# Reading side-chain swaps in a nanobody against a bacterial antidote protein

The target was a putative addiction module antidote protein from bacteria, or possibly one domain of it.

Target sequence: MELKEFDIADYLDSPEVIAEYLSQILEDGDPAELVDALGDVARATGMSHIAELTGLGRESLYKTFKEGTQPRFDTVVKVLKAAGLQLTIVPARHARASGGSSQGLG

Starting nanobody (VHH) sequence: EVQLVESGGGLVQPGRSLTLSCAASGFTSISGPMGWYRQAPGKQRELVAAIKHPFIHYADSVKGRFTISRDNAKNSIYLQMNSLRPEDTALYYCARRDYYSGDLETVWGQGTQVTVSS

Structure prediction before any mutation:
Amino acid sequence: MELKEFDIADYLDSPEVIAEYLSQILEDGDPAELVDALGDVARATGMSHIAELTGLGRESLYKTFKEGTQPRFDTVVKVLKAAGLQLTIVPARHARASGGSSQGLG
Amino acid sequence: EVQLVESGGGLVQPGRSLTLSCAASGFTSISGPMGWYRQAPGKQRELVAAIKHPFIHYADSVKGRFTISRDNAKNSIYLQMNSLRPEDTALYYCARRDYYSGDLETVWGQGTQVTVSS
């Protein structure tokens, strides 16, 4: 009996795809969904590697990214870094009305 | 208690459309992957479509004809089936998979029958 099973980690095969995945989830605004998605990213990146970087055991990592948990922010940053990503802060999209003046401040 | 309840199956003529619905209850995760599988008589159950935002996957046999969608507020997924063919006749199951525990678990619905016949 062979089922062709869907596994999201199979689609997370580059930092660019991972960045798009996480960014779309953040745009939709559900923090619990982000925690789950970070677990997917950790599985795609390699749980042994993430365990080494975070100092957590593999079992603790699965618990850490279970939906409804509140992972430490430094753990989140370490997972993103291991996946080849970094956090960057940009203005919200409504700030795009910037084409009307030359201000000179950088 | 976790449950998946399918609805919307029926008898239709070739070329017509049906929409299947699957309501999920009792899950602690609202974002886990969900999908539709089907089993024709005498055949193995096969994946039809799966969704975990923003990713969607379709079996080659239904690509372009079927559309999966998800409503997180209603904890439901849907399968819009267009241009139905006799080969689409099967018992259609909703399924949910959970990857968080390190164990792969699949929860199945009871299925809804789709029959495509002249």

The modelled site on the target comprised an N-terminal loop from Met1 to Asp7, several helices and the loop residue Glu67. It offered hydrophobic and aromatic side chains, including Phe6, Ile8, Tyr11, Tyr21 and Ile25, alongside the acidic Asp28, Glu33, Asp36 and Asp40.

All structures and binding outcomes here were computed, not measured. Residue numbers run sequentially along each chain and follow no antibody scheme. Each mutant was built on the best design so far and compared with it.

## P54K

Swapping Pro54 in the binder's CDR2 for lysine was predicted to improve binding greatly. The starting nanobody could not be placed reliably on the target, whereas Lys54 lay against target Gln24 and formed a salt bridge with Asp28. A positive charge suited this acidic neighbour, but removing proline may also have freed the loop's backbone. P54K was carried forward.

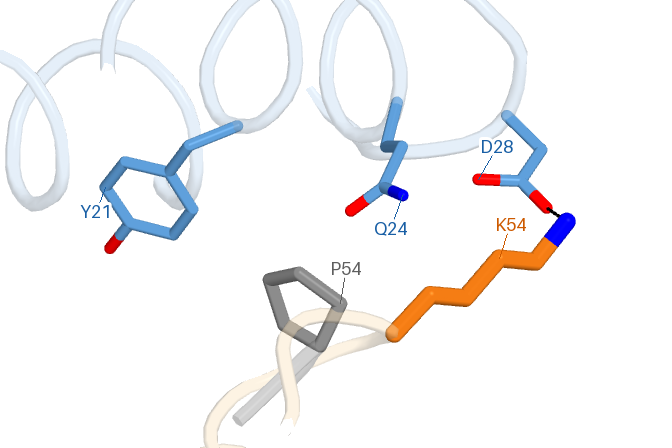
P54K is shown with the old side chain in gray, the new one in orange, and target Tyr21, Gln24 and Asp28 in blue. Only one of the repeated predictions is pictured each time, with dashes for its possible hydrogen bonds; some don't hold up in repeat predictions, and the text doesn't count them.

## H53N, R97H and Y100S

Together, these swaps were predicted to improve binding, and all were kept. Asn53 still touched target Ile25 but lacked histidine's hydrogen bonds to Asp28 and Glu33. In CDR3, His97 stayed against target Glu5 and Phe6 without arginine's salt bridge or hydrogen bond. Ser100 grazed target Tyr62 and Lys66, where tyrosine had found no steady partner.

The pose shifted, and binder Tyr37 took over the hydrogen bond to the target's Phe6 backbone. The new seating may have outweighed the lost bonds, though no single swap could be credited.

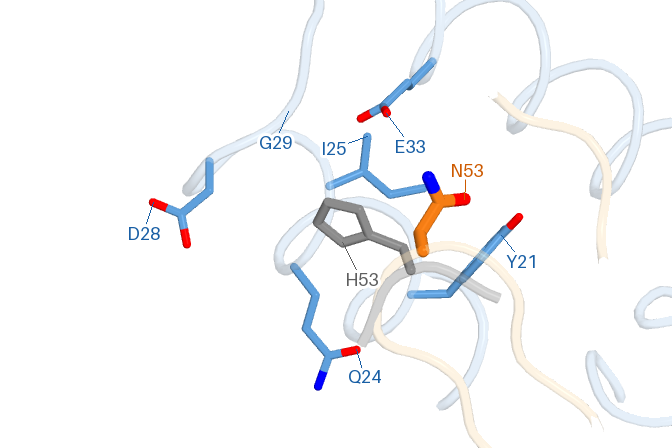
H53N is shown near target Gln24, Ile25, Asp28 and Glu33.

## F55R and L104W

This pair was predicted to impair binding severely and was dropped. Binder Phe55 had nestled among target Phe6, Ile8, Tyr11 and Tyr21, while Leu104 in CDR3 had touched target Glu5. The mutant had no reliable pose to inspect. Putting a charge into a hydrophobic patch was a plausible cause, but the bulky tryptophan could have contributed.

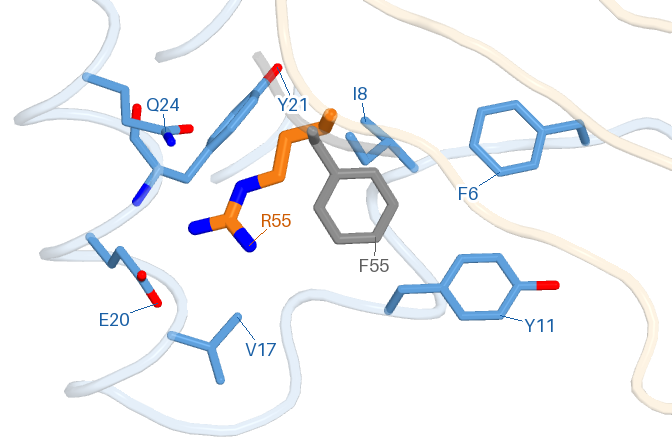
F55R appears with target Phe6, Ile8, Tyr11 and Tyr21.

## H97I, S100V and L104Y

The prediction for these CDR3 swaps was impaired binding, so none was kept. Ile97 retained histidine's contact with target Glu5 but lost Phe6, and Val100 made no lasting contact. Tyr104 added a hydrogen bond to target Asp7, while binder Tyr99 lost its hold on the target's Asp7 and Phe6 backbone. The new bond apparently did not offset a poorer fit along this loop.

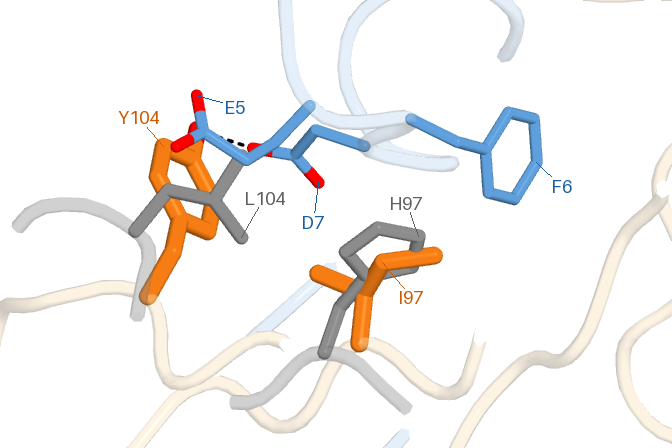
L104Y and H97I are drawn beside target Glu5, Phe6 and Asp7.

## S31K, A50M and Y99L

With one swap in each CDR, this combination was predicted to impair binding greatly and was set aside. Lys31 rested against target Asp36 and Glu67 but lost serine's hydrogen bond to the latter. Met50 met target Phe6, as the smaller alanine had. Leu99 kept target Arg43 but gave up Asp7 and the Phe6 backbone. Framework contacts with target Leu3 and Glu5 also disappeared, perhaps because extra bulk at binder position 50 displaced that loop.

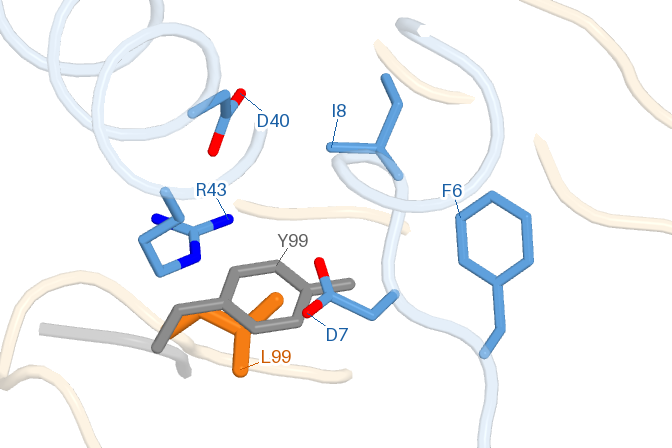
Y99L is shown with target Phe6, Asp7 and Arg43.

## K52Y

On its own, this CDR2 swap was predicted to impair binding severely. Binder Lys52 had formed salt bridges with target Asp36 and Asp40, hydrogen-bonded to Tyr21 and touched Ile8. Tyrosine merely leaned on target Tyr21, and CDR1's hydrogen bonds to target Glu67 were lost too. A neutral ring probably could not replace a positive charge between the aspartates, and Lys52 stayed.

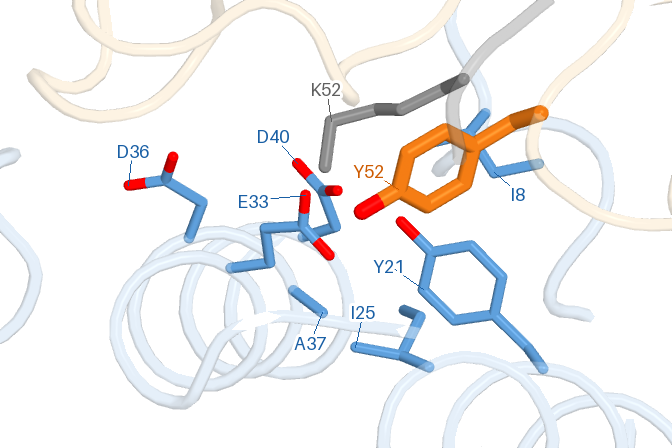
K52Y appears among target Ile8, Tyr21, Asp36 and Asp40.

## Y99M

Methionine at binder position 99 left predicted binding about the same and was not adopted. It kept tyrosine's contact with target Arg43 but lost Asp7 and the hydrogen bond to the Phe6 backbone, while binder Ile30 and Asn53 gained contacts with target Glu33. Since Leu99 had shed the same interactions, their loss alone seemed unlikely to explain that earlier triple mutant.

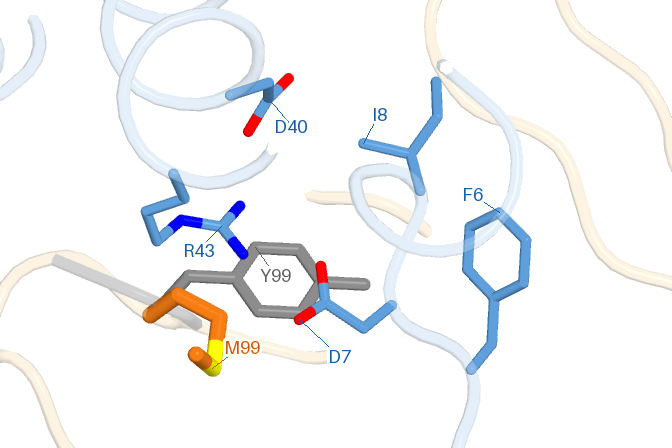
Y99M is drawn near target Phe6, Asp7 and Arg43.

## I30S and H57Y

Predicted binding hardly changed with these swaps, and neither was kept. In CDR1, Ser30 hydrogen-bonded to target Glu67, which isoleucine had only brushed. In CDR2, Tyr57 reached target Phe6 as well as histidine's partner, Tyr11. Binder His97 lost its own contact with target Phe6, so gains and losses may have cancelled.

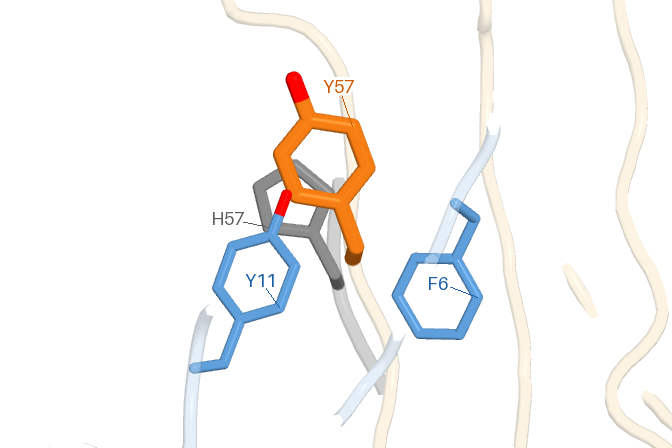
H57Y is shown beside target Phe6 and Tyr11.

## P33A and N53H

These swaps, the second restoring the starting residue, were predicted to improve binding. Ala33 in CDR1 touched target Phe6 just as proline had. Where Asn53 had reached only target Ile25, His53 fitted against Tyr21, Ile25, Glu33, Asp36 and Ala37, hydrogen-bonding to both acids. Binder Ile30 also settled against target Ala32, Glu33 and Glu67.

Histidine's polar ring seemed well matched to this mixed surface, although removing the proline may have helped it get there. This mutant became the best design so far.

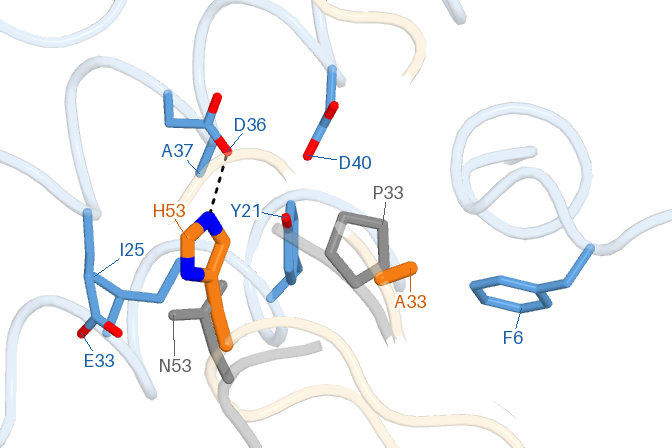
N53H and P33A appear with target Phe6, Tyr21, Ile25, Glu33 and Asp36.

## K54G and H97I

This combination was predicted to impair binding and was discarded. Gly54 barely reached target Gln24, losing lysine's contact with Ile25 and salt bridge to Asp28. Ile97 kept target Phe6 but lost Glu5. Glycine may have loosened CDR2, and isoleucine again covered less of the target loop than histidine, so either swap could have been responsible.

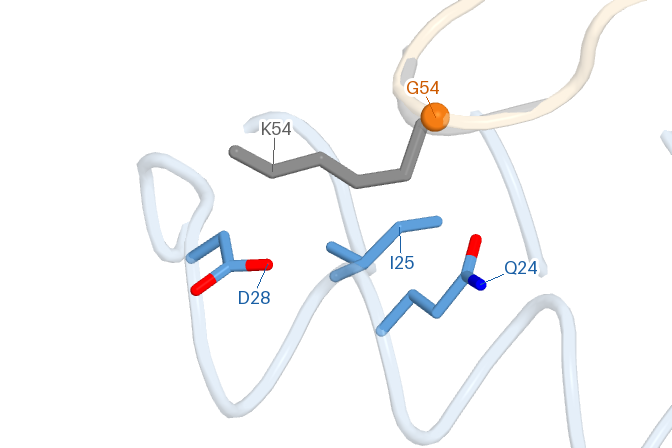
K54G is drawn with target Gln24, Ile25 and Asp28.

## F55M

Little change in binding was predicted for methionine at binder position 55. It preserved contacts with target Ile8, Tyr11 and Tyr21, while binder His57 picked up the lost contact with target Phe6. A flexible hydrophobic chain could apparently stand in for the ring. The best design so far retained Phe55.

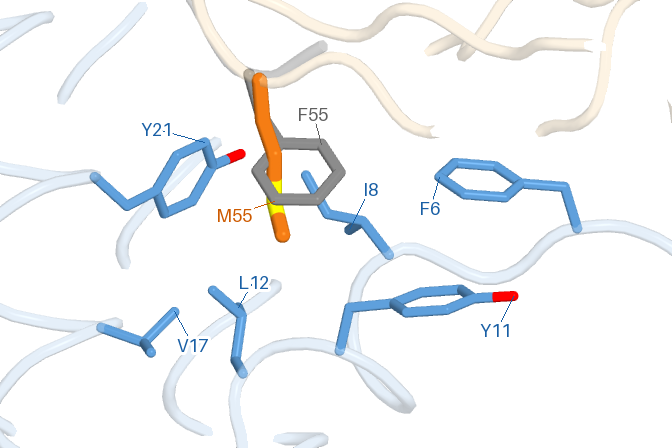
F55M is shown among target Phe6, Ile8, Tyr11 and Tyr21.

## T28R, A50D and F55Y

Combining these swaps was predicted to impair binding sharply, and none was carried forward. Arg28 in CDR1 just brushed target Glu67, where threonine had had no steady partner. Asp50 and Tyr55 kept their predecessors' partners, so the direct contacts explained little. A carboxylate against target Phe6, or a hydroxyl in the hydrophobic patch, may have been costly to strip of water.

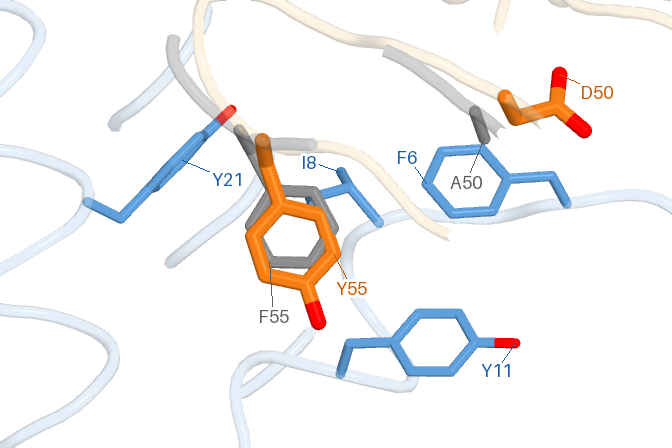
F55Y and A50D appear near target Phe6, Ile8, Tyr11 and Tyr21.

## I30S and D103G

This mutant was predicted to bind about as well as the best design so far and did not replace it. Ser30 traded isoleucine's packing against target Ala32, Glu33 and Glu67 for a side-chain hydrogen bond to Glu67, seemingly an even exchange. Position 103 in CDR3 made no steady target contact as either aspartate or glycine.

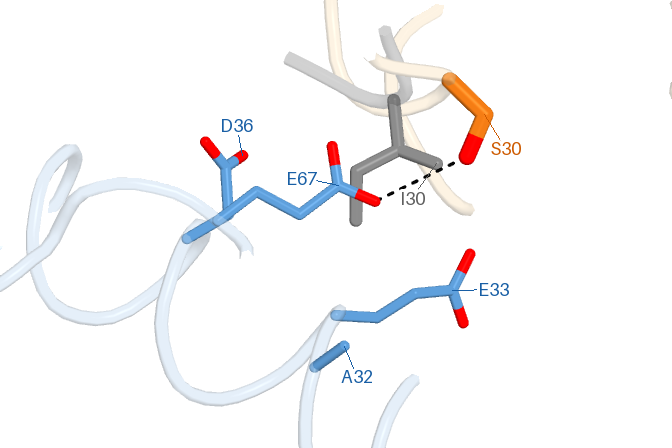
I30S is drawn beside target Ala32, Glu33 and Glu67.

## A50R, F55L and G102D

A large impairment of binding was predicted for this trio, which was dropped. Arg50 hydrogen-bonded to the target's Phe6 backbone, but binder Tyr37 lost its bond there and binder Ala33 lost its contact. Leu55 held target Ile8 and Tyr21 but not Phe6 or Tyr11. In CDR3, where glycine had only skimmed target Tyr62, Asp102 bonded to it and formed a salt bridge with Arg58. Disruption around target Phe6 probably outweighed these polar gains.

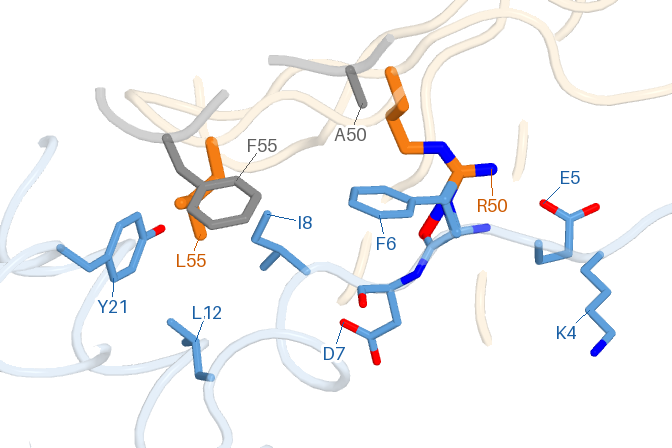
F55L and A50R are shown with target Phe6, Ile8 and Tyr21.

## K54A

Trimming binder Lys54 to alanine left predicted binding essentially unchanged, and lysine was retained. Ala54 still touched target Gln24 but lost Ile25 and the salt bridge to Asp28. That bridge therefore looked dispensable here, suggesting that the large predicted gain from P54K owed more to removing proline than to adding charge.

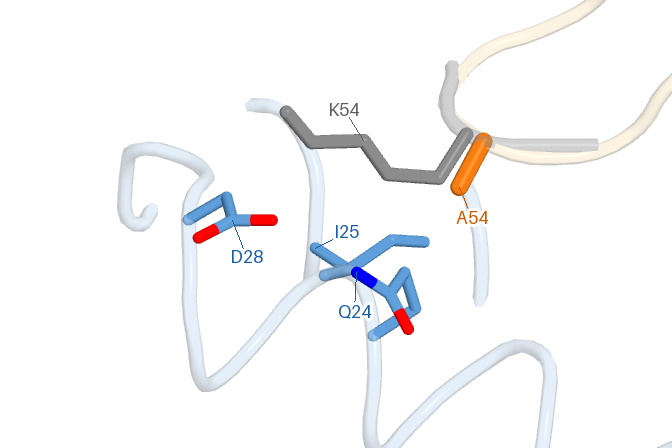
K54A appears beside target Gln24, Ile25 and Asp28.

## H53F and F55I

These CDR2 swaps were predicted to impair binding greatly and were rejected. Phe53 stayed against target Tyr21, Ile25 and Glu33 but could not make histidine's hydrogen bonds to Glu33 and Asp36. Ile55, like leucine before it, lost target Phe6 and Tyr11. Both the missing polar bonds and the thinner hydrophobic cover may have mattered.

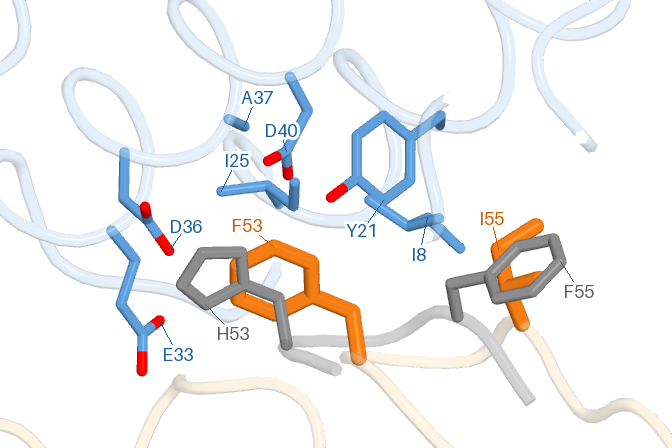
H53F and F55I are drawn with target Ile8, Tyr21, Ile25, Glu33 and Asp36.

## F55P and Y99K

Impaired binding was predicted for this pair, so neither swap was kept. Pro55 made no lasting contact with the patch that phenylalanine had covered. Lys99 remained against target Arg43, as tyrosine had, but brought a positive charge close to another. Lost packing and repulsion were both plausible causes.

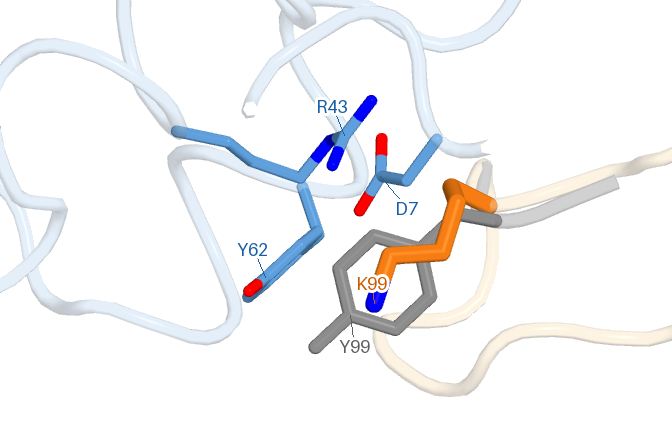
Y99K is shown near target Asp7, Arg43 and Tyr62.

## The design with P33A, P54K, R97H and Y100S

The best design overall carried these four swaps, with binder position 53 back at its starting histidine. Together they were predicted to improve binding greatly over the start, and the interface was modelled with confidence.

Final sequence: EVQLVESGGGLVQPGRSLTLSCAASGFTSISGAMGWYRQAPGKQRELVAAIKHKFIHYADSVKGRFTISRDNAKNSIYLQMNSLRPEDTALYYCARHDYSSGDLETVWGQGTQVTVSS

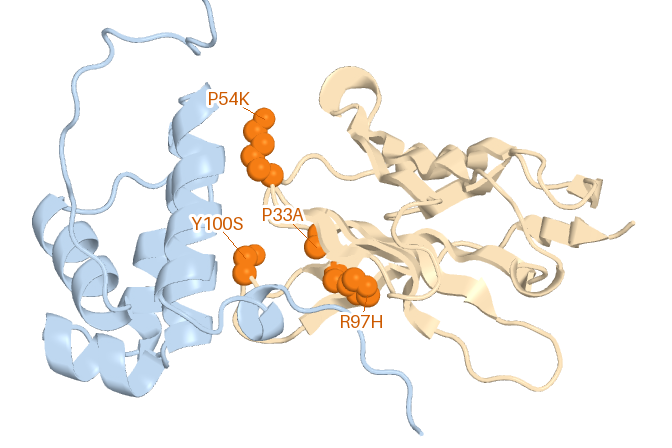
The whole final complex is shown with the target in pale blue, the binder in pale orange and the side chains that differ from the start as orange spheres.

## What this target wants from a binder

The predictions favored a CDR2 matched to both the acidic and the hydrophobic parts of the site. The clearest evidence supported a positive side chain at binder position 52, where lysine bridged target Asp36 and Asp40. Alongside Ala33, binder position 53 did best as histidine, which combined packing with hydrogen bonds to target Glu33 and Asp36. Binder position 55 suited phenylalanine or methionine, both able to span target Ile8, Tyr11 and Tyr21, while position 54 accepted lysine or alanine.

Around target Phe6, the favored binder had small residues at 33 and 50, histidine at 97 and a hydrogen bond from framework Tyr37 to the target backbone. Its Leu104, Thr106 and Trp108 gathered around target Glu5. Binder positions 30, 57, 99 and 103 tolerated some variation without predicted gain.

The predictions argued most directly against tyrosine at binder position 52 and proline at 54. Combined swaps also cast doubt on larger or charged residues at 50, phenylalanine at 53, glycine at 54, isoleucine at 97, a positive charge at 99, and residues at 55 that were polar or covered less of the patch. Extra hydrogen bonds or salt bridges brought no predicted benefit in mutants that also gave up existing contacts around target Phe6 and Tyr11.